Scientist: The surface this binder covers is a helix and its neighbouring loops and strand, mixing hydrophobic and polar side chains, on an NAD(P)H-dependent oxidoreductase from Flavobacteriaceae.

The target sequence is MKKITVISGSIREGRKSHFVAQFVNKRLNDIDEVNSHLLDLKEYPFPIMEIRMNLAESPPHRMKEFSDLLSESDGIIIVSPEYKNGIPGALKNALDYLNPQIFKHIPLGFVTVSSGGFGGLYCLSQLRLVGLALGGIPIPEKLCVSIVQEVFDTSGMLRDKSFSEKTVKFLHDFLWYVQRLST

The starting minibinder is MLDELVRLMSAQERELFAVALQDGFTPAEFARMLLRQRGYYGPPPDDDPETAERVRRLAEEYVRRAAQ

This is the structural model for those sequences.
Amino acid sequence: MKKITVISGSIREGRKSHFVAQFVNKRLNDIDEVNSHLLDLKEYPFPIMEIRMNLAESPPHRMKEFSDLLSESDGIIIVSPEYKNGIPGALKNALDYLNPQIFKHIPLGFVTVSSGGFGGLYCLSQLRLVGLALGGIPIPEKLCVSIVQEVFDTSGMLRDKSFSEKTVKFLHDFLWYVQRLST
Amino acid sequence: MLDELVRLMSAQERELFAVALQDGFTPAEFARMLLRQRGYYGPPPDDDPETAERVRRLAEEYVRRAAQ
């Protein structure tokens, strides 16, 4: 049984990237011998790291849980909208708390989301750099979700059926690395 | 044709093209994204509709040729 964690990297009200994260997590759990956990970052409201001089004395609430879920994963997928040509602040802050090398030997899949046509290309490049800094292995495959408002309706129902096929292909490619890098 | 398409891109679009290539996108994949951004699949085109339309035609032709 391969343990996957899917991070939903948005905490903003009404962001459609969470629908993407839910969809990815559901498709993963349809695959034999895969157990995927959806980690909703909205439930992990960590304080701004650079501001808190006392963080060495005790970790924020749920930081140990967050860290353990990620370090115990056989593979991690980060689903992130692109905010201002980059990673959402809340997501970057949560990742900044993690120990260096926490993702050692762990394949990382990235799913970037945008309301525009480029599907979060800047965010993708930055996520790959952050993943490397945490010791992880960004896979070469990617899933860039363009014009997400045309992929999911306001209730989170899939509108663009071709997205299902693109998602399944990306997940099979991702799991190829998971199977080879975990024992 | 690709050189002509690149010359019609904005400076930001050319930067994104370089980023996409570094991330393993093909030029055809980027051309599809450019079409979507410039209004083929989304909101109306930018401030210069004549240039936007010329970009659209070149990107469509590039994608069509690459599919063969």

Colleague: Every structure and outcome here is a model's prediction, untested by experiment. The binder has 68 residues, so any higher number we mention belongs to the target. Its second and third helices lie against target F118, L121 and Y122.

Scientist: The first mutant has L16I, A20L and F30L. All three original residues touch target L121; L16 and F30 also meet F118, and L16 reaches Y122. What happens?

Colleague: Predicted binding is greatly reduced, and no reliable bound structure emerges. Reshaping three side chains around L121 may spoil a close fit, but none can be blamed individually.

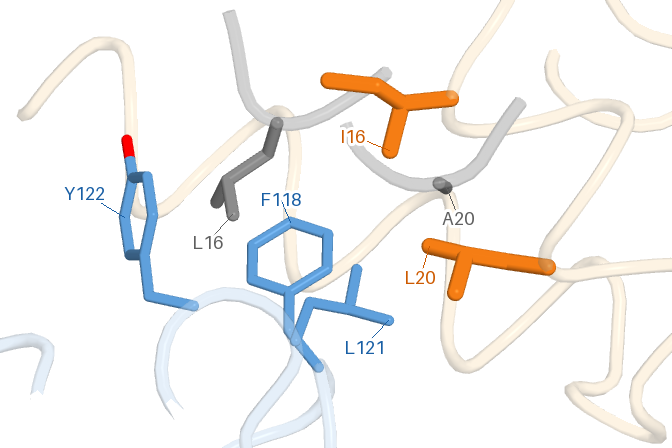
L16I and A20L overlaid on the parent's pose near F118, L121 and Y122, with old side chains gray, new ones orange and target residues blue. These views use one predicted model apiece and draw its polar contacts as dashes; a bond that most other predictions lack is treated as absent in the text.

Scientist: What about E15V, D23M and M33I? E15 hydrogen-bonds to target Y122, D23 bonds to S125 and forms a salt bridge with R128, and M33 lies against F118 and L121.

Colleague: This mutant is far less likely to bind, by the model, which cannot place it confidently. Valine and methionine cannot replace those polar bonds, which may be part of the cost.

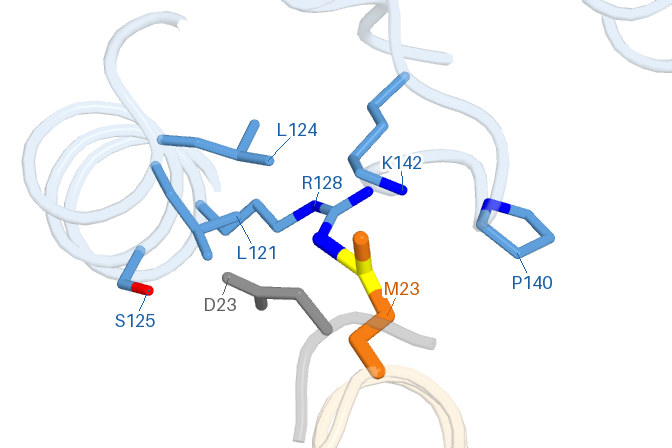
D23M beside target L124, S125 and R128.

Scientist: And D23N with R54E? D23 rests on target L124 as well as bonding to S125 and R128, while R54, in the fourth helix, has no lasting target contact.

Colleague: The pair is predicted to strengthen binding greatly, and this mutant becomes the parent. N23 keeps the L124 and S125 contacts, packs against and hydrogen-bonds to R128, and adds backbone hydrogen bonds with R128 and K142. An amide both donates and accepts hydrogen bonds, which may suit this spot better than a charge, though R54E could also contribute.

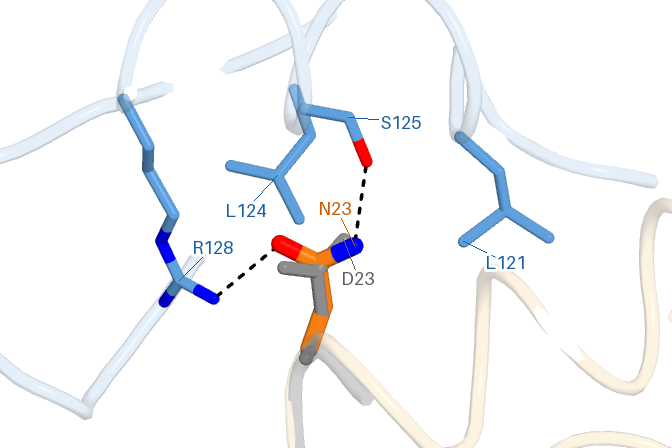
D23N among target L121, L124, S125 and R128.

Scientist: Next come Q12H, L16V and Q37E. Q12 grazes target N85 and Y122, L16 spans F118, L121 and Y122, and Q37 touches F118 and hydrogen-bonds to the G117 backbone.

Colleague: They are predicted to weaken binding. H12 remains marginal and E37 keeps its contacts, but V16 no longer reaches L121. Valine may simply be too short.

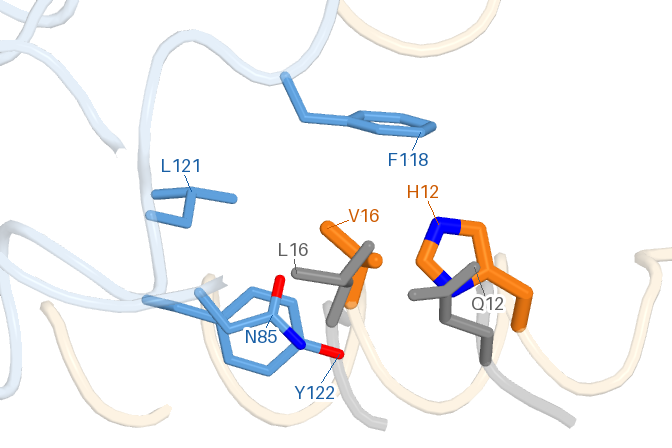
L16V and Q12H with target N85, F118, L121 and Y122.

Scientist: How do Q12R, A31L and Y41F fare? Q12 is peripheral, A31 makes no steady contact, and in this parent Y41 hydrogen-bonds to target S115 and lies against S115 and G116.

Colleague: Predicted binding is improved, so all three pass into the new parent. F41 gives up S115 but stays on G116, and binder Q37 gains packing against G117. R12 only skims the target and L31 stays off it, so the contacts do not clearly explain the gain.

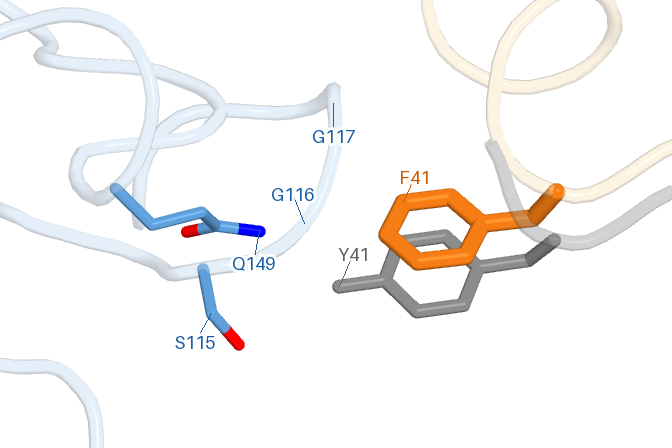
Y41F near target S115, G116, G117 and Q149.

Scientist: Consider L16R, L34F and Q37A. All three parent residues touch target F118, with L16 also on L121 and Y122, and Q37 bonded to G117.

Colleague: These are predicted to destabilize the complex severely, leaving no trustworthy pose. Arginine brings charge to a hydrophobic patch, alanine loses the side-chain hydrogen bond, and phenylalanine adds bulk; any could matter.

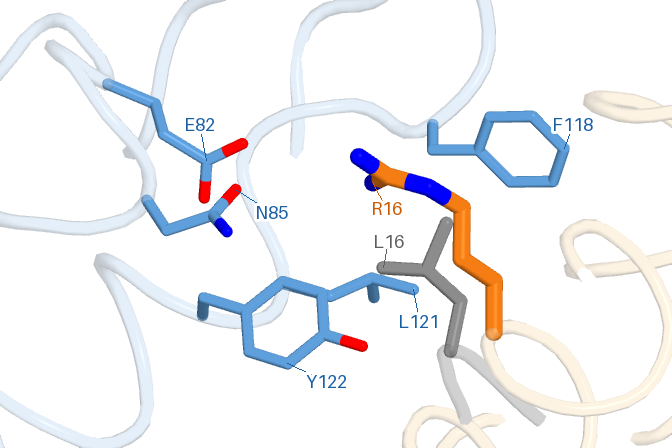
L16R with target N85, F118, L121 and Y122.

Scientist: What of N23S, F25S and R36Y? N23 bonds to target S125 and R128, F25 in the binder's loop covers L121, K142 and C144, and R36 touches I147.

Colleague: Predicted binding is sharply reduced. S23 retains only a backbone hydrogen bond with R128, S25 hardly reaches K142, and binder L16 and F30 lose L121. Y36 packs against S146 and I147, while binder Y40 gains a bond to E150 and F41 meets I147. Those gains at the edge apparently cannot repay the central losses.

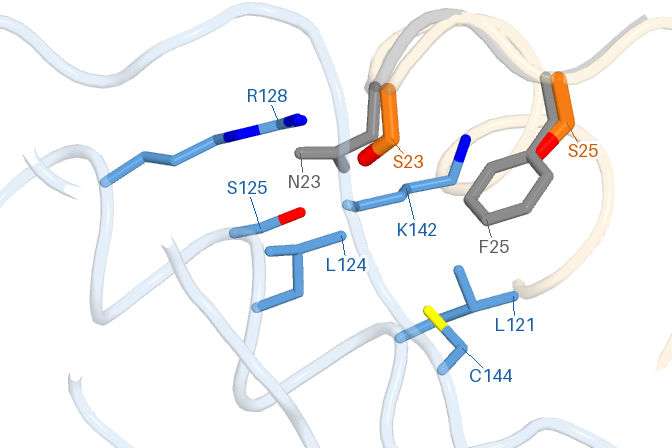
N23S and F25S beside target L121, S125, R128, K142 and C144.

Scientist: Suppose we take R12L and F25Y. R12 brushes target N85 and Y122, and F25 sits on L121, K142 and C144.

Colleague: That combination is predicted to diminish binding. Y25 keeps the same partners and L12 still brushes Y122, so the contacts offer little explanation. The added hydroxyl might be costly to bury.

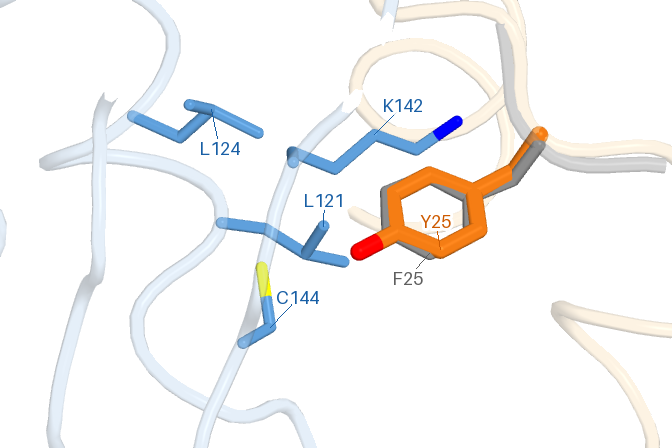
F25Y against target L121, L124, K142 and C144.

Scientist: And L16G with Q37E? L16 contacts target F118, L121 and Y122, while Q37 contacts G117 and F118.

Colleague: By the model, this mutant is much less likely to bind. G16 has just a backbone hydrogen bond with Y122, and E37 still bonds to G117. Despite new contacts from binder R12 and N23, E15 loses its Y122 bond, M33 loses L121 and F41 loses G116. Glycine removes packing and favors helices poorly, which could unsettle the wider interface.

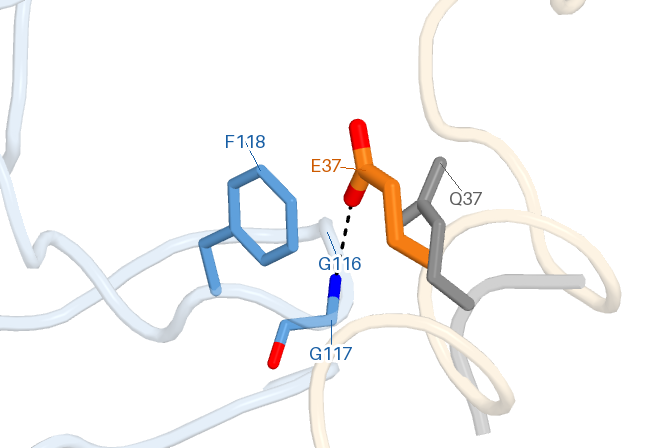
Q37E beside target G116, G117 and F118.

Scientist: Now F25Y, F30L and M33L. The original residues all meet target L121, and F30 and M33 share F118.

Colleague: Together they are predicted to weaken binding greatly, with no dependable placement of the binder. Leucine preserves hydrophobicity, so shape may matter here too, although F25Y confounds that reading.

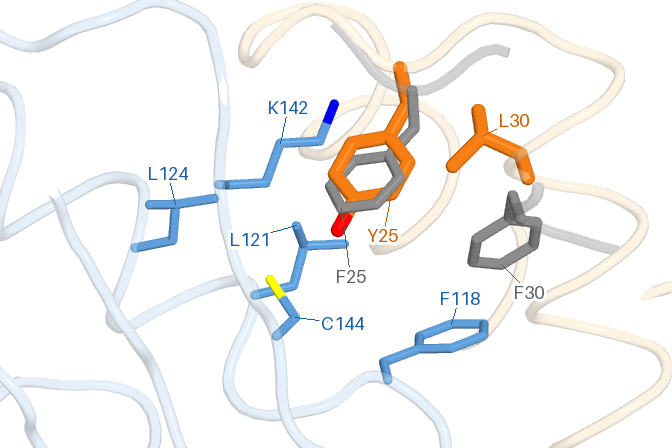
F25Y and F30L with target F118, L121, K142 and C144.

Scientist: What do R12D, E15K and Y40D do? R12 lies loosely by target N85 and Y122, E15 bonds to Y122, and Y40 rests on I147 and E150.

Colleague: Predicted binding is reduced. D12 and K15 only graze Y122. D40 keeps I147, which binder F41 now touches too, but puts a negative charge near E150. That repulsion and the lost Y122 bond are both plausible causes.

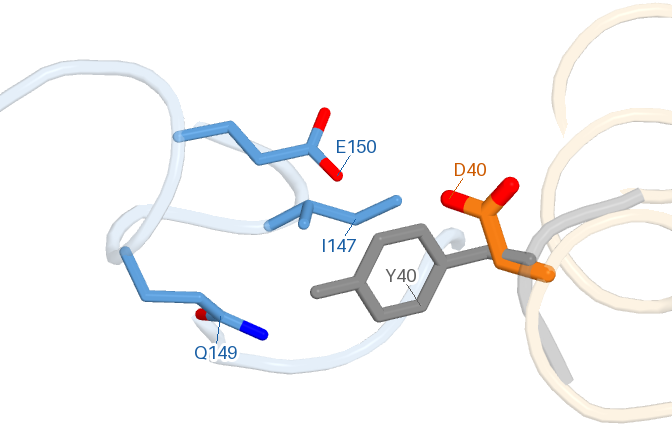
Y40D near target I147, Q149 and E150.

Scientist: Then there is N23Y with Y40K. N23 engages target L124, S125 and R128, and Y40 covers I147 and E150.

Colleague: The pair is predicted to destabilize the complex greatly, and its geometry is uncertain. Tyrosine may be too large for the asparagine's niche. Whether K40 could pair with E150 remains unknown.

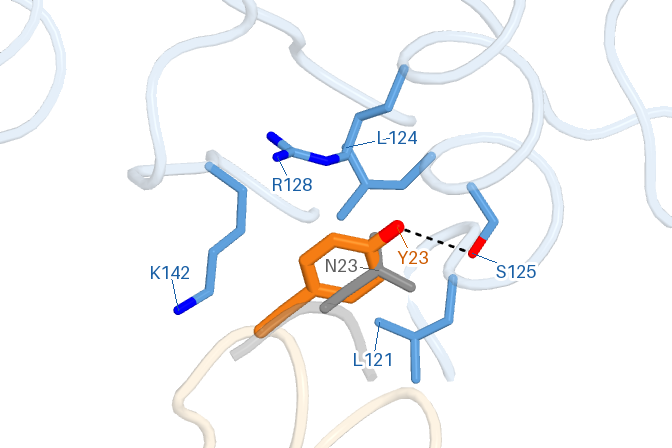
N23Y among target L124, S125, R128 and K142.

Scientist: How about R12F and Y40F, where R12 skims target N85 and Y122, and Y40 lies on I147 and E150?

Colleague: The model makes this mutant less likely to bind. F40 keeps both partners, and F12 gains F118 while binder L34 loses it. The new ring may merely trade one contact for another, though the missing hydroxyl at 40 could also count.

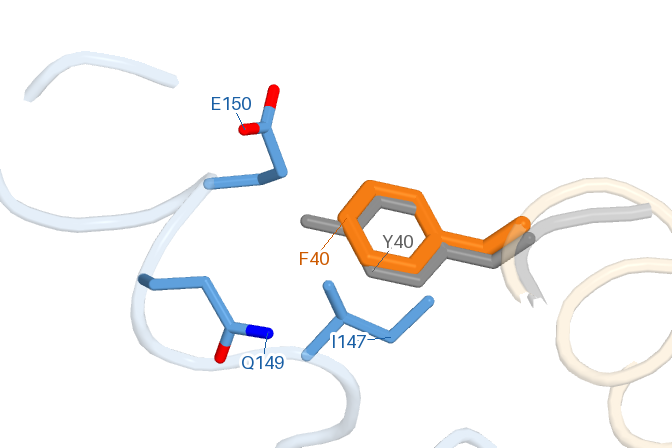
Y40F with target I147, Q149 and E150.

Scientist: Take E15Q and F41Y, which restores the starting tyrosine. E15 bonds to and packs against target Y122, and F41 touches G116.

Colleague: These are predicted to diminish binding sharply. Neither new residue holds a steady contact, and binder Y40 leaves I147 and E150. Even conservative changes seem able to loosen two separate edges of the interface.

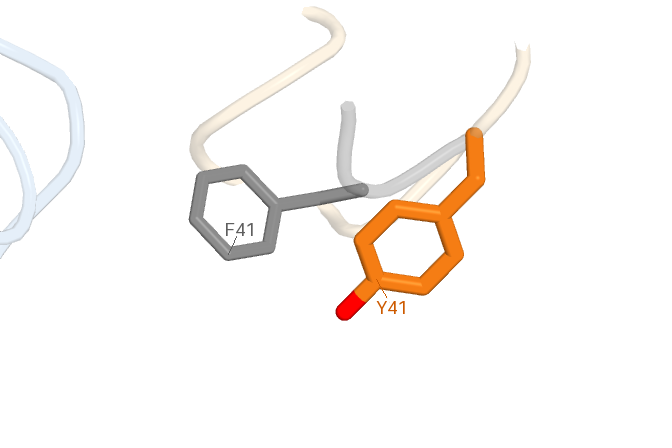
F41Y with the parent overlaid on the mutant's pose and no target residue near enough to draw.

Scientist: And E15D with F41N, starting from those same contacts with target Y122 and G116?

Colleague: Predicted binding is again greatly reduced. D15 preserves the Y122 contacts and binder R12 gains a hydrogen bond to N85, but N41 disengages and Y40 loses I147 and E150. That repeated loss suggests F41 helps seat the end of the third helix, though neither mutant isolates it.

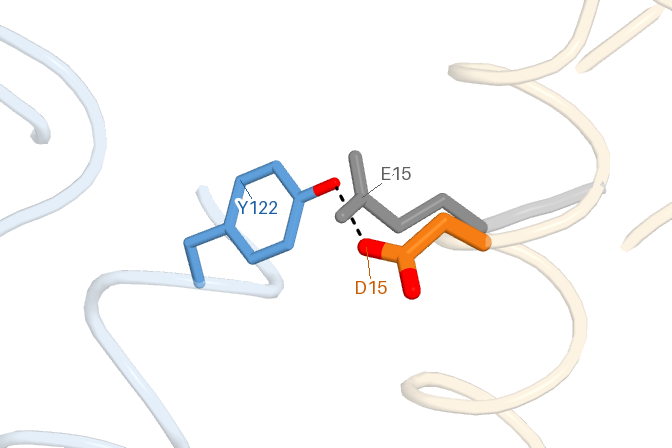
E15D beside target Y122.

Scientist: What follows from R12M and F25W? R12 is at the fringe by target N85 and Y122, and F25 contacts L121, K142 and C144.

Colleague: They are predicted to weaken binding markedly. M12 has no steady contact. W25 adds F118, and binder E29 gains a salt bridge with K142, but F30 and M33 lose L121 and N23 loses its S125 hydrogen bond. The larger ring probably displaces its neighbours.

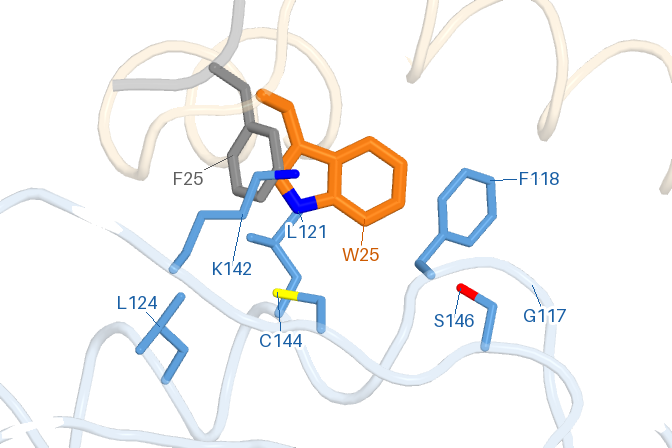
W25 from the F25W mutation among target F118, L121, K142 and C144.

Scientist: Another mutant carries R12Y, E13Q and Q37H. R12 grazes target N85 and Y122, E13 grazes F118, and Q37 bonds to G117 while packing against it and F118.

Colleague: It is far less likely to bind, according to the model. Y12 stays marginal, Q13 has no lasting contact, and H37 keeps the hydrogen bond and F118 but loses packing on G117. Such modest changes do not account for so large a drop.

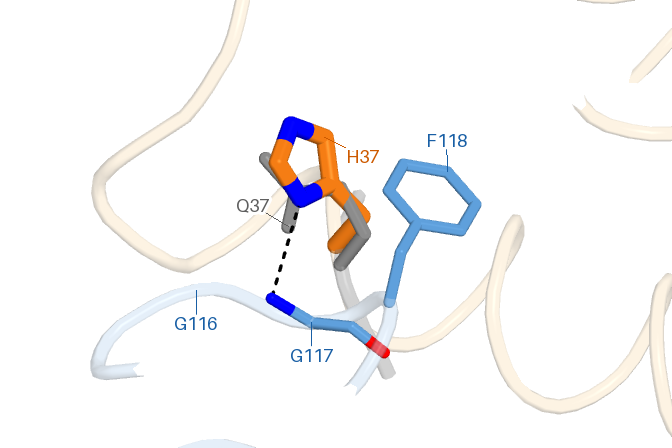
Q37H near target G116, G117 and F118.

Scientist: What about A20K and F25Q? Both parent residues touch target L121, and F25 also meets K142 and C144.

Colleague: They are predicted to destabilize the complex severely, and no convincing pose remains. Long polar side chains probably cover L121 poorly, and lysine may not fit where alanine sits.

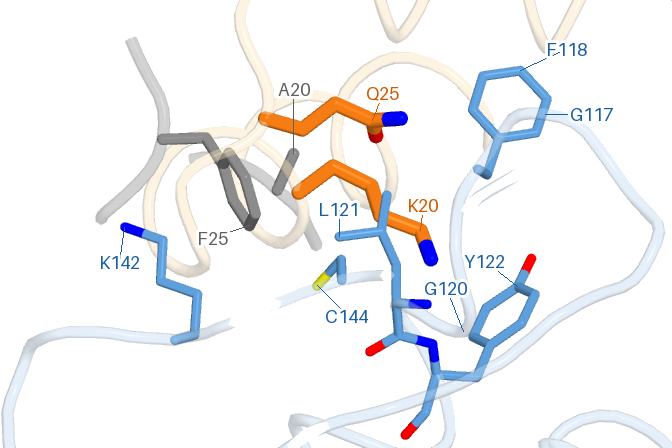
F25Q and A20K overlaid on the parent's pose near target L121, K142 and C144.

Scientist: Which design is best overall?

Colleague: The parent carrying Q12R, D23N, A31L, Y41F and R54E. Its predicted binding is greatly improved over the start, and its interface is modelled with confidence.

Its sequence is MLDELVRLMSARERELFAVALQNGFTPAEFLRMLLRQRGYFGPPPDDDPETAEEVRRLAEEYVRRAAQ

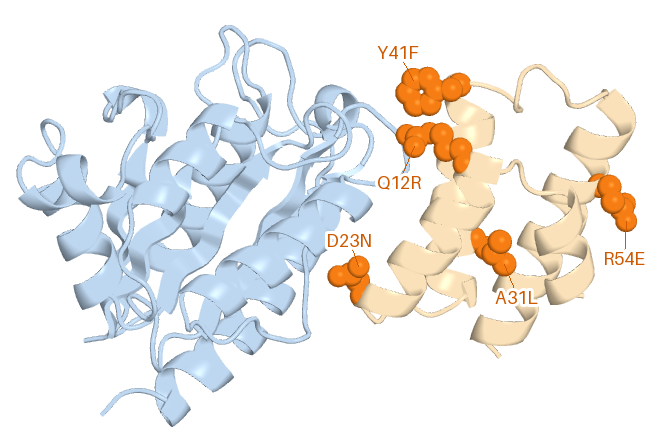
The whole final complex, with the target pale blue, the binder pale orange and side chains that differ from the start as orange spheres.

Scientist: So what does this target want from a binder?

Colleague: The mutations come in groups, so individual preferences are inferences. The predictions favor a closely fitted hydrophobic cover for target F118, L121 and Y122, made from binder L16, V19, A20, F25, F30, M33 and L34. In particular, they favor leucine's reach at 16, a small residue at 20 and phenylalanine at 25 and 30.

Around that core, they favor hydrogen bonds from binder N23 to target S125 and R128, from a carboxylate at 15 to Y122, and from Q37 to the G117 backbone. Aromatic Y40 and F41 complete the interface against target I147, E150 and G116.

They disfavor charge or altered bulk in the core, a small or bulky replacement for N23, and an acid beside target E150. Extra contacts bring no predicted benefit in mutants that give up packing on L121.